The target is an HNH/Endo VII superfamily nuclease toxin from Eubacteriales, and the binder is an antibody Fv, with each chain numbered sequentially from its first residue.

Target sequence: MKGYNSDYGGGGNGKAVNGEDYNGAGSKSVGRVDSVNITADVHSVPTTGEPNSVSKNYKDGKLDSERYYDGDGNAYLDIDYSDHGNPKTHPKVPHEHNIWFDNDGGFHRGRDKGINK
Starting antibody, heavy and light chains: VH: EVQLQESGPSLVKPSQTLSLTCSVTGDSITSGAQSWIRKFPGNKLEYMGYISSRGRTYYHPSLKSRISITRDTSKNQHYLQLSSVTTEDTATYYCANRKLNYWGEGTLVTVSA VL: DIVLTQSPATLSVTPGDSVSLSCRASQSKPINVHWYQQKSHESPRLLIKYTSKLASGIPSRFSGSGSGTDFTLSINSVETEDFGMYFCQQDYNLRYTFGGGTKLEIK

The two are predicted to dock like this:
Amino acid sequence: MKGYNSDYGGGGNGKAVNGEDYNGAGSKSVGRVDSVNITADVHSVPTTGEPNSVSKNYKDGKLDSERYYDGDGNAYLDIDYSDHGNPKTHPKVPHEHNIWFDNDGGFHRGRDKGINK
Amino acid sequence: EVQLQESGPSLVKPSQTLSLTCSVTGDSITSGAQSWIRKFPGNKLEYMGYISSRGRTYYHPSLKSRISITRDTSKNQHYLQLSSVTTEDTATYYCANRKLNYWGEGTLVTVSA
Amino acid sequence: DIVLTQSPATLSVTPGDSVSLSCRASQSKPINVHWYQQKSHESPRLLIKYTSKLASGIPSRFSGSGSGTDFTLSINSVETEDFGMYFCQQDYNLRYTFGGGTKLEIK
């Protein structure tokens, strides 16, 4: 059976340099990806990671989000594939968030926005 | 085969500026961040800061007024300057890559009158 | 900043014992914890990266785990070459910090 992540992967068909699969949702914001990490049911994904990697976070067997790390290992982009269950408002999925570190090294995650196609 | 080597004076007088060079071979310093770390007497490690692959710097807050990390990409070197030193800055200084899996040999800098 | 507190400060063991070294973070943030070994007159050596991944060339008797504020380095069946200092390091923000270290020494 084909992978469970096809329901959330519309248009995404990323392949890391090491051959591992990730989604990316076809976003032009996604840079180089050398490798993929997989996590499940974590409370939060770390703000730093392997250089040029993506962490795919699964919840209940479905791809929930991807966090992308730049060449310095700093997170720079999140792509969310689930609405996280808020009954009043649900941003359209998939959507992306810019991530940056300020001049003092503080972590910031921007507002959700449509996938940059 | 990435190799890092610190160089600079081993003795600095109080109030002077400590200046060290890290020479890197086997990889480009623009492929990732480059770090400075020091180890005080008593085995305490302090991460001093880094210069990113794109040249942005991030410094330990206690050093921010006195520290400068710069680089010369044509020489594949990066540099530490720490101004207004005191005897409390006596430490072994290491340069390292961003992942902290390649470290230089370390150089002891003594601050003494 | 996130303060890392390592315990115990010193751990005396006989080769063949299995041990766990503790690293506690002052805040529950989404961090990785990295572990280093440093022997006298040597540079630190990366053992565990990203909380639980073995660094290249590190024996499988070393392992790491943890989440939230509690992180652990485990050594299964300590060998004589393992005695020395062990440091944890966090990477939540770009101003990384180290723990105060645990000395692993022969009983």

Every structure described here, and every gain, loss or neutral result, is a computational estimate and not a measurement.

The first round combined three replacements in the starting design: heavy Tyr50 to Arg, light Tyr50 to Arg and light Tyr92 to His. Were the antibody to take on all three, the predicted result would be a loss of binding. Heavy Tyr50 had hydrogen-bonded to the target's Asn74, and Arg made no lasting contact. Light Arg50 formed a salt bridge with the target's Glu50, but light Lys49 lost its own to that same residue, so the new charge probably replaced an attraction more than it added one. Light His92 kept only a slight touch on Thr47, where Tyr had packed. The starting design remained the current lead.

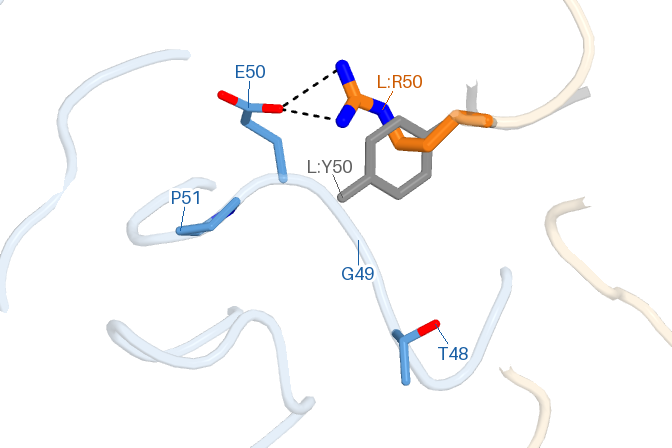
Light Tyr50 to Arg near the target's Thr48, Gly49, Glu50 and Pro51, with the old side chain gray, the new one orange and the target's residues blue. Dashes in these pictures mark polar contacts in a single prediction; some don't hold up in repeat predictions, and the text doesn't count them.

The second round brought heavy Lys99 to Ile, light Tyr92 to Ser and light Arg95 to Lys. The variant was predicted to bind more strongly than the current lead. Heavy Ile99 still packed against the target's Pro51, and a greasy side chain plausibly suits proline better than a charged one. The light-chain contacts shrank: Ser92 lost the packing on Thr47, and Lys95 lost a hydrogen bond to the backbone of Asp104. The round cannot say which replacement helped. All three were carried forward.

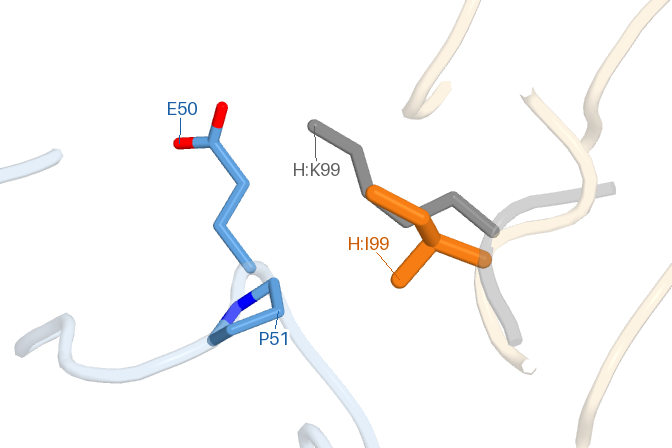
Heavy Lys99 to Ile beside the target's Glu50 and Pro51.

Next came heavy Ser52 to Lys, light Tyr50 to Ser and light Asn93 to Leu. The model said this set would greatly weaken the interface with the target. No reliable placement emerged, so only the old contacts can be read. Light Tyr50 had packed on Gly49 and Glu50 of the target while its side chain hydrogen-bonded to their backbone; Ser is probably too small to cover the same surface. Heavy Ser52 and light Asn93 had made only light contacts. The lead was unchanged.

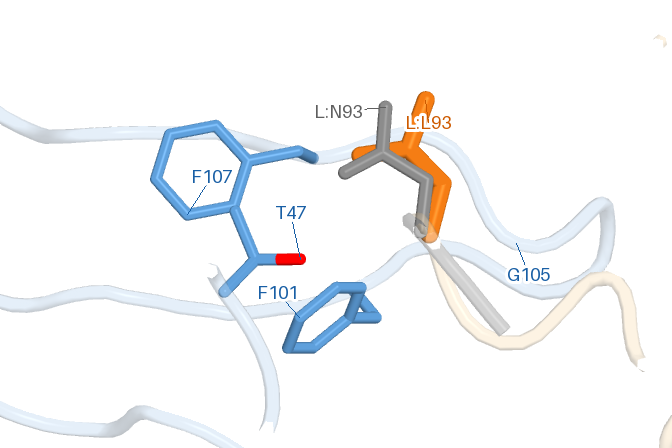
Light Asn93 to Leu near the target's Thr47, Phe101, Gly105 and Phe107.

The fourth round held heavy Ser53 to Asn, light Tyr50 to Gly and light Lys53 to Gln. With these, the complex was predicted to weaken severely, again without a trustworthy pose. In the lead, heavy Ser53 held the target's Asp72 through both its backbone and its side chain, and light Lys53 paired with Glu50 and hydrogen-bonded to Asn37. Gly has no side chain to replace the Tyr50 contacts and Gln no charge to offer Glu50, which may together account for the drop. The lead stood.

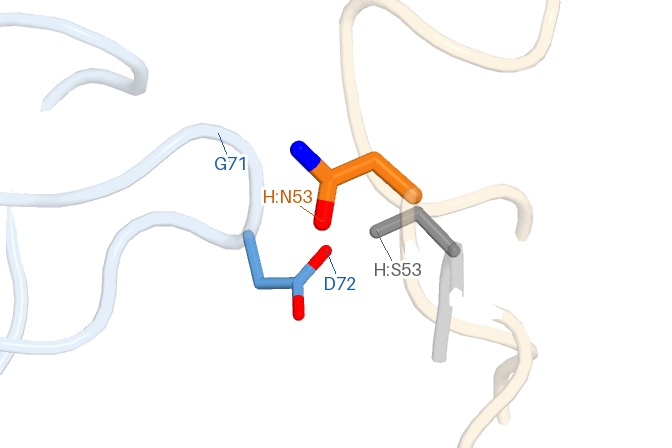
Heavy Ser53 to Asn near the target's Gly71 and Asp72.

The fifth round tried heavy Arg98 to Ile, light Ile31 to Met and light Tyr50 to Glu. Were the antibody to take these on, the expected result would be a large loss of binding. Heavy Arg98 had packed on the target's Asp72, hydrogen-bonded to its backbone and reached Asn74; Ile cannot make those polar contacts. Light Glu50 would also bring a negative charge towards the target's Glu50, a likely further penalty. The variant's own pose was too uncertain to confirm either point, and the lead was kept.

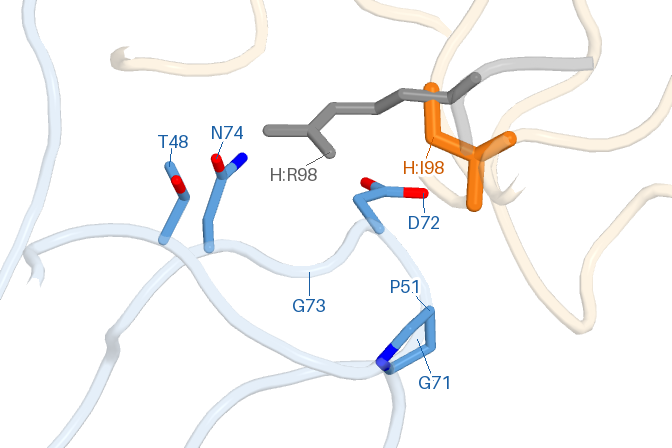
Heavy Arg98 to Ile near the target's Thr48, Pro51, Gly71, Asp72, Gly73 and Asn74.

The sixth round stayed in the heavy chain: Tyr50 to Ser, Ser53 to His and Arg56 to Tyr. The variant was predicted to bind less strongly than the current lead. His53 kept a side-chain hydrogen bond to the target's Asp72 but lost the backbone one. Tyr56 gave up Arg's hydrogen bonds to the backbone of Phe101 and Asp102, and Ser50 lost even the light touch Tyr had on Asn74. The shortfall fits this loss of polar contacts, though it cannot be divided among the three. None was kept.

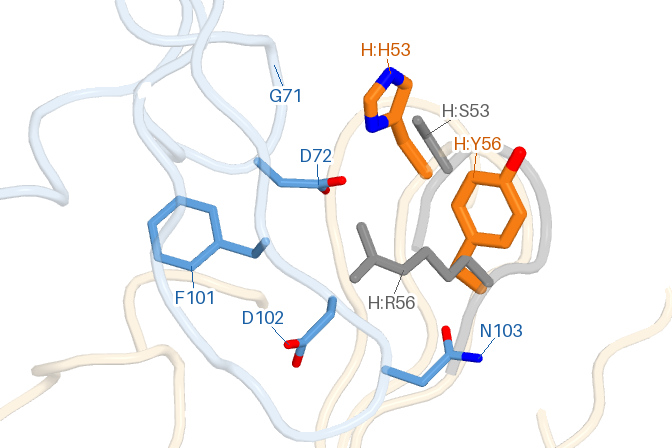
Heavy Ser53 to His and heavy Arg56 to Tyr near the target's Gly71, Asp72, Phe101, Asp102 and Asn103.

The seventh round made a single replacement, light Asp91 to Gln. The model said it would weaken the interface with the target. Asp91 had bonded to the target's Thr48 through its side chain; Gln91 did so through its backbone. Neighboring light Asn32 lost its packing on Pro46 and its hydrogen bonds to Thr48. The longer, uncharged side chain probably disturbed that neighbor. Asp91 stayed.

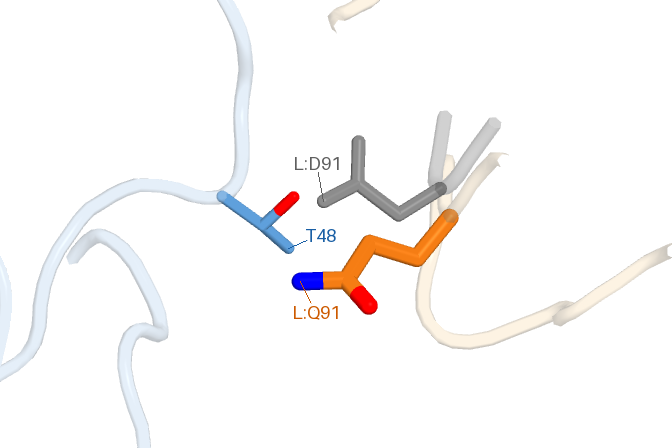
Light Asp91 to Gln beside the target's Thr48.

The eighth round paired heavy Ser52 to Gly and heavy Tyr58 to Thr with light Asn93 to Ser. With these, the complex was predicted to weaken. The visible changes were small: heavy Thr58 lost a light contact with the target's Asn103 and Asp104, while Gly52 still grazed Asp72 and Ser93 still brushed Thr47, Phe101 and Gly105. These contacts do not fully explain the result. The lead carried on unchanged.

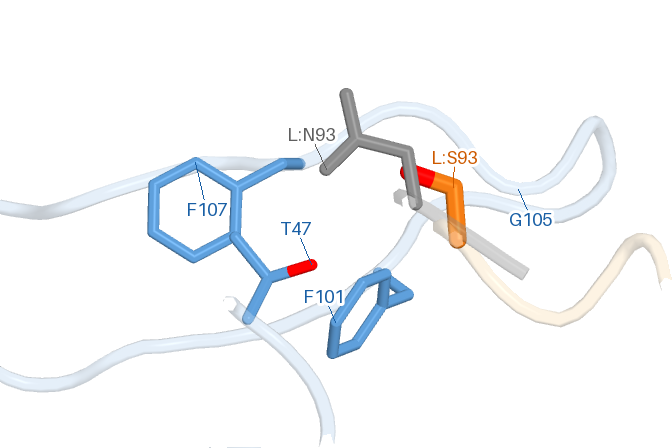
Light Asn93 to Ser near the target's Thr47, Phe101, Gly105 and Phe107.

The ninth round comprised heavy Ser52 to Glu, heavy Arg98 to Gln and light Asn32 to Thr. Were the antibody to adopt them, the predicted result would be a large loss of binding. Glu52 gained a hydrogen bond to the target's Asn74 but sat close to Asp72, where like charges probably repel. Gln98 left Asp72 for Pro51 and the backbone of Gly71. Light Thr32 still packed on Pro46 but lost Asn's hydrogen bonds to Thr48. Elsewhere, heavy Lys64 lost its salt bridge with Asp104, and heavy Arg56 its bond to the backbone of Asp102. The set was dropped.

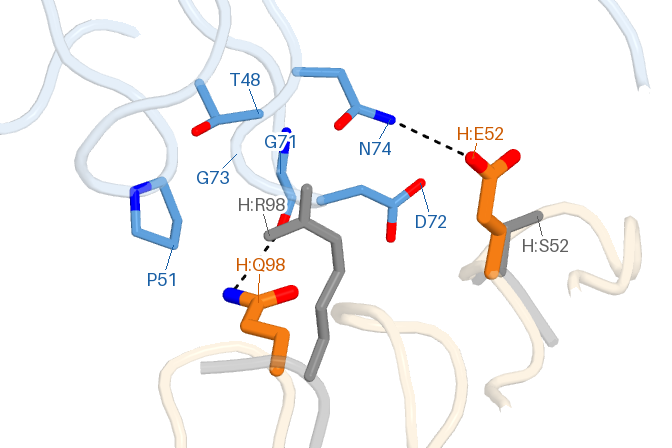
Heavy Arg98 to Gln and heavy Ser52 to Glu near the target's Thr48, Pro51, Gly71, Asp72, Gly73 and Asn74.

The tenth round introduced heavy Leu100 to Met, light Lys29 to Val and light Pro30 to Ser. The variant was predicted to bind more strongly than the current lead. Ser30 touched less of the target than Pro had, keeping Pro46 but leaving Ser44 and Val45. Nearby, light Ile31 now packed on Asn37, and light Ser92 packed on Pro46 and formed a backbone-to-backbone hydrogen bond with Thr47. Light Asn32 and Asp91 each lost a bond to Thr48. A better fit of the light-chain loops is a reasonable inference, but no single replacement can be credited. All three joined the lead.

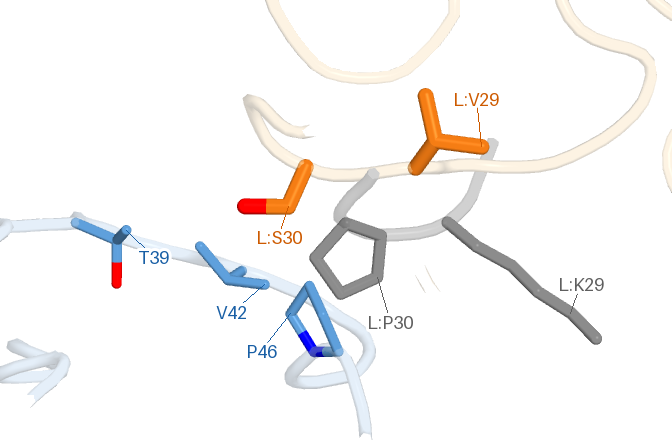
Light Pro30 to Ser and light Lys29 to Val near the target's Thr39, Val42 and Pro46, with the old antibody laid onto the new pose.

The eleventh round combined heavy Arg98 to Gly, light Thr51 to Asn and light Tyr96 to Phe. The model said this would greatly weaken the interface with the target. The antibody settled in a different position, with Gly98 only grazing the target's Val36 and Phe96 packing on Ile38 and Tyr58. Losing Arg98's grip on Asp72 may have contributed, but the shift prevents a residue-by-residue account. The lead remained.

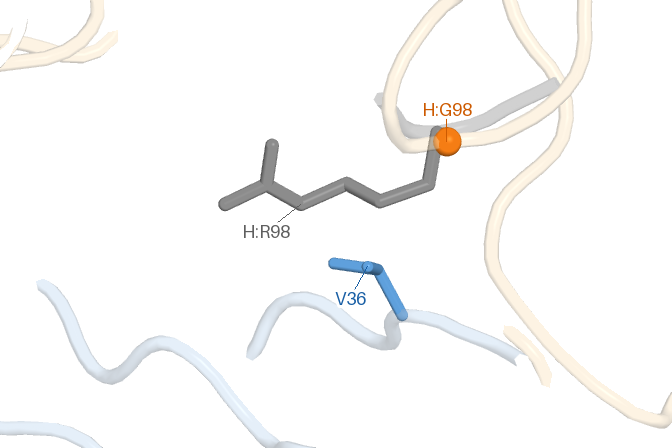
Heavy Arg98 to Gly near the target's Val36, with the old antibody laid onto the new pose.

The twelfth round changed heavy Tyr50 to Ser, heavy Arg54 to Leu and heavy Arg98 to His. With these, the complex was predicted to hold about as well as before. Ser50 lost the hydrogen bond to the target's Asn74, Leu54 lost a glancing contact with Asp72, and His98 exchanged Arg's contacts with Asp72 for packing on Pro51. Why those losses cost so little is not clear from the contacts. With no gain, the lead was retained.

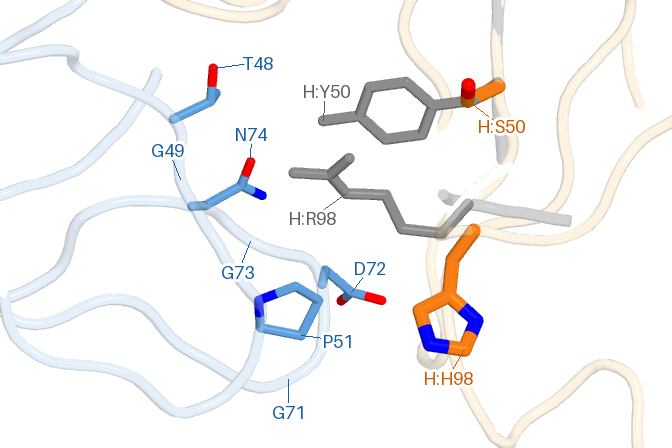
Heavy Arg98 to His and heavy Tyr50 to Ser near the target's Thr48, Gly49, Pro51, Gly71, Asp72, Gly73 and Asn74.

The thirteenth round tested heavy Tyr58 to Trp, light Tyr50 to Phe and light Tyr96 to Asn. Were the antibody to take them on, the expected result would be a large loss of binding. Light Phe50 still packed on the target's Gly49 and Glu50, but without Tyr's hydroxyl it lost the hydrogen bonds to their backbone, a likely part of the cost. Asn96 no longer touched Thr48, and heavy Tyr50 lost its bond to Asn74. A regained salt bridge between light Lys49 and Glu50 did not compensate. Nothing was carried forward.

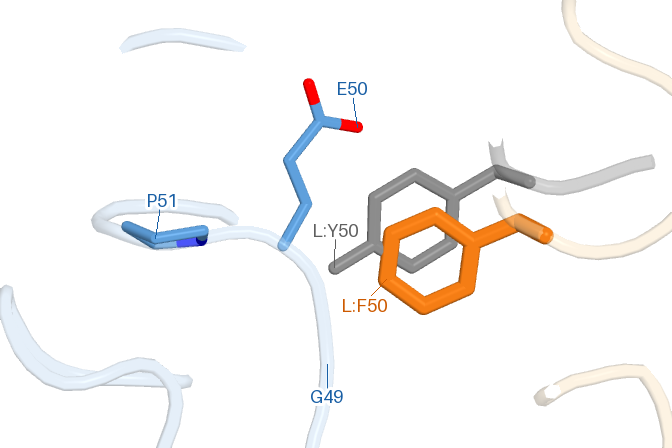
Light Tyr50 to Phe near the target's Gly49, Glu50 and Pro51.

The fourteenth round joined heavy Ser52 to Gly and heavy Ser53 to Asn with light Asp91 to Tyr. The variant was predicted to bind far less strongly than the current lead, and its placement was unreliable. Heavy Ser53 had held Asp72 twice over, while light Asp91 now met Thr48 through its backbone. A bulky Tyr at 91 may have crowded that contact, but this remains a guess. The lead was untouched.

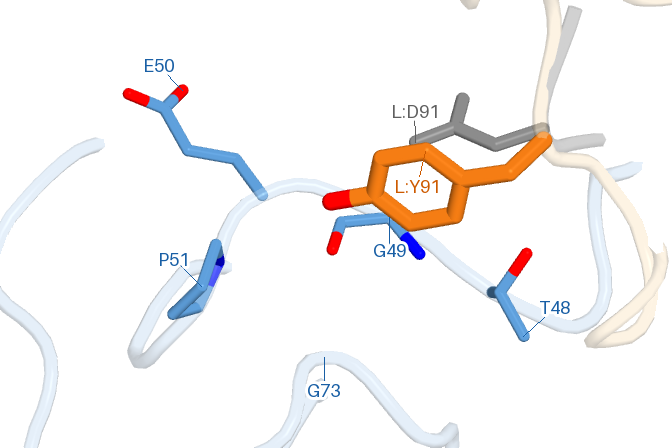
Light Asp91 to Tyr near the target's Thr48, Gly49, Glu50, Pro51 and Gly73, with the variant laid onto the earlier design's pose.

The fifteenth round made light Tyr96 to Phe alone. The model said it would strengthen the interface with the target. Phe96 touched Thr48 as lightly as Tyr had, while light Lys49 formed a salt bridge with Glu50. That added charge pairing may account for the gain, though how the replacement favored it is not evident. Phe96 entered the lead.

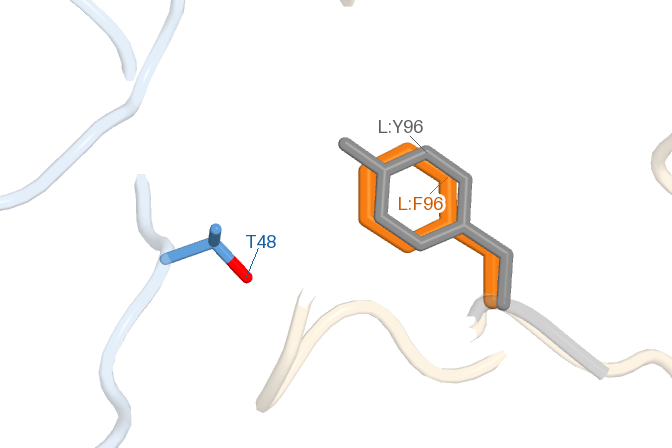
Light Tyr96 to Phe beside the target's Thr48.

The sixteenth round replaced heavy Arg56 with Tyr, light Tyr50 with Asn and light Lys53 with Ser. With these, the complex was predicted to weaken severely, and no dependable pose was found. The lead's Arg56 bonds to the backbone of Phe101 and Asp102, its Tyr50 contacts and the Lys53 salt bridge with Glu50 were all at stake. Ser cannot supply Lys's charge, one probable reason among several. The lead stood.

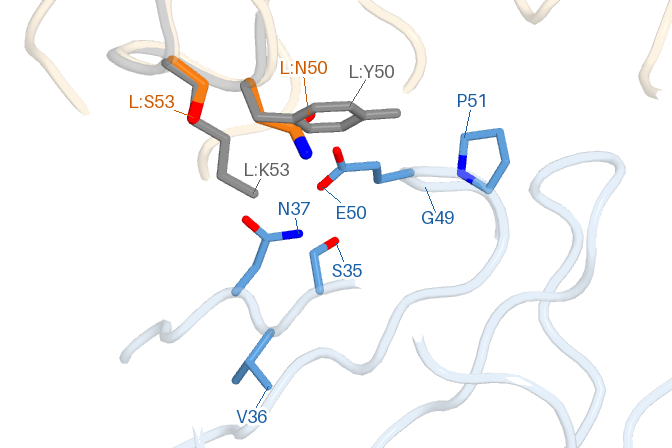
Light Tyr50 to Asn and light Lys53 to Ser near the target's Ser35, Val36, Asn37, Gly49, Glu50 and Pro51, with the variant laid onto the earlier design's pose.

The best design overall was therefore the one from the fifteenth round, predicted to bind far more strongly than the starting antibody. It carries heavy Ile99 and Met100, and light Val29, Ser30, Ser92, Lys95 and Phe96.

Final antibody, heavy and light chains: VH: EVQLQESGPSLVKPSQTLSLTCSVTGDSITSGAQSWIRKFPGNKLEYMGYISSRGRTYYHPSLKSRISITRDTSKNQHYLQLSSVTTEDTATYYCANRIMNYWGEGTLVTVSA VL: DIVLTQSPATLSVTPGDSVSLSCRASQSVSINVHWYQQKSHESPRLLIKYTSKLASGIPSRFSGSGSGTDFTLSINSVETEDFGMYFCQQDSNLKFTFGGGTKLEIK

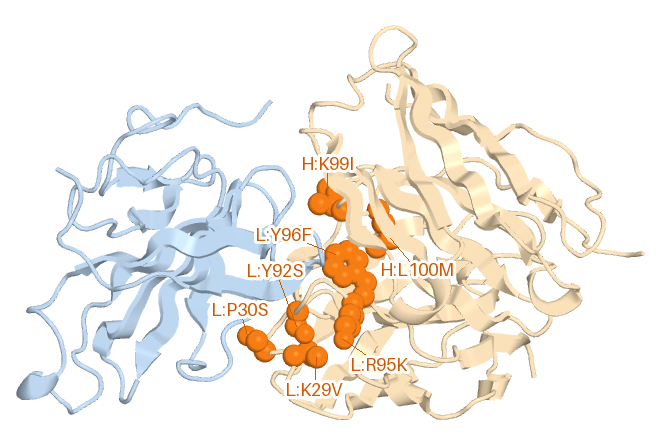
The whole final complex, with the target pale blue, the antibody pale orange and the side chains that differ from the start shown as orange spheres.

Taken together, the predictions favor an antibody that matches this target's acidic and polar loops while packing on its prolines. Light position 50 looks most demanding: it wants Tyr, both to pack on Gly49 and Glu50 and to hydrogen-bond to their backbone. Arg, Ser, Gly, Glu, Phe and Asn all appeared there in losing sets, though never alone. Around Glu50, positive charge at light 49 and 53 is favored, and acidic replacements are best avoided.

At Asp72, heavy Ser53 is worth keeping for its paired hydrogen bonds, and Glu at heavy 52 is a poor prospect. Arg at heavy 98 makes good contacts there, and Ile, Gln and Gly all came in losing sets, but His was tolerated in a neutral one, so Arg is preferred and not proven essential. Heavy Tyr50 is likewise useful but perhaps dispensable. Heavy Arg56 suits the backbone of Phe101 and Asp102, and Tyr there accompanied losses twice.

Near Thr48, light Asp91 has the clearest support, since Gln alone was predicted to weaken binding; light Asn32 also belongs there for its polar contacts. Light Phe96 is the one gain isolated to a single replacement. Hydrophobic Ile at heavy 99 against Pro51, and small Ser at light 30 and 92 near Pro46, are sensible choices, but their benefits were seen only in combination.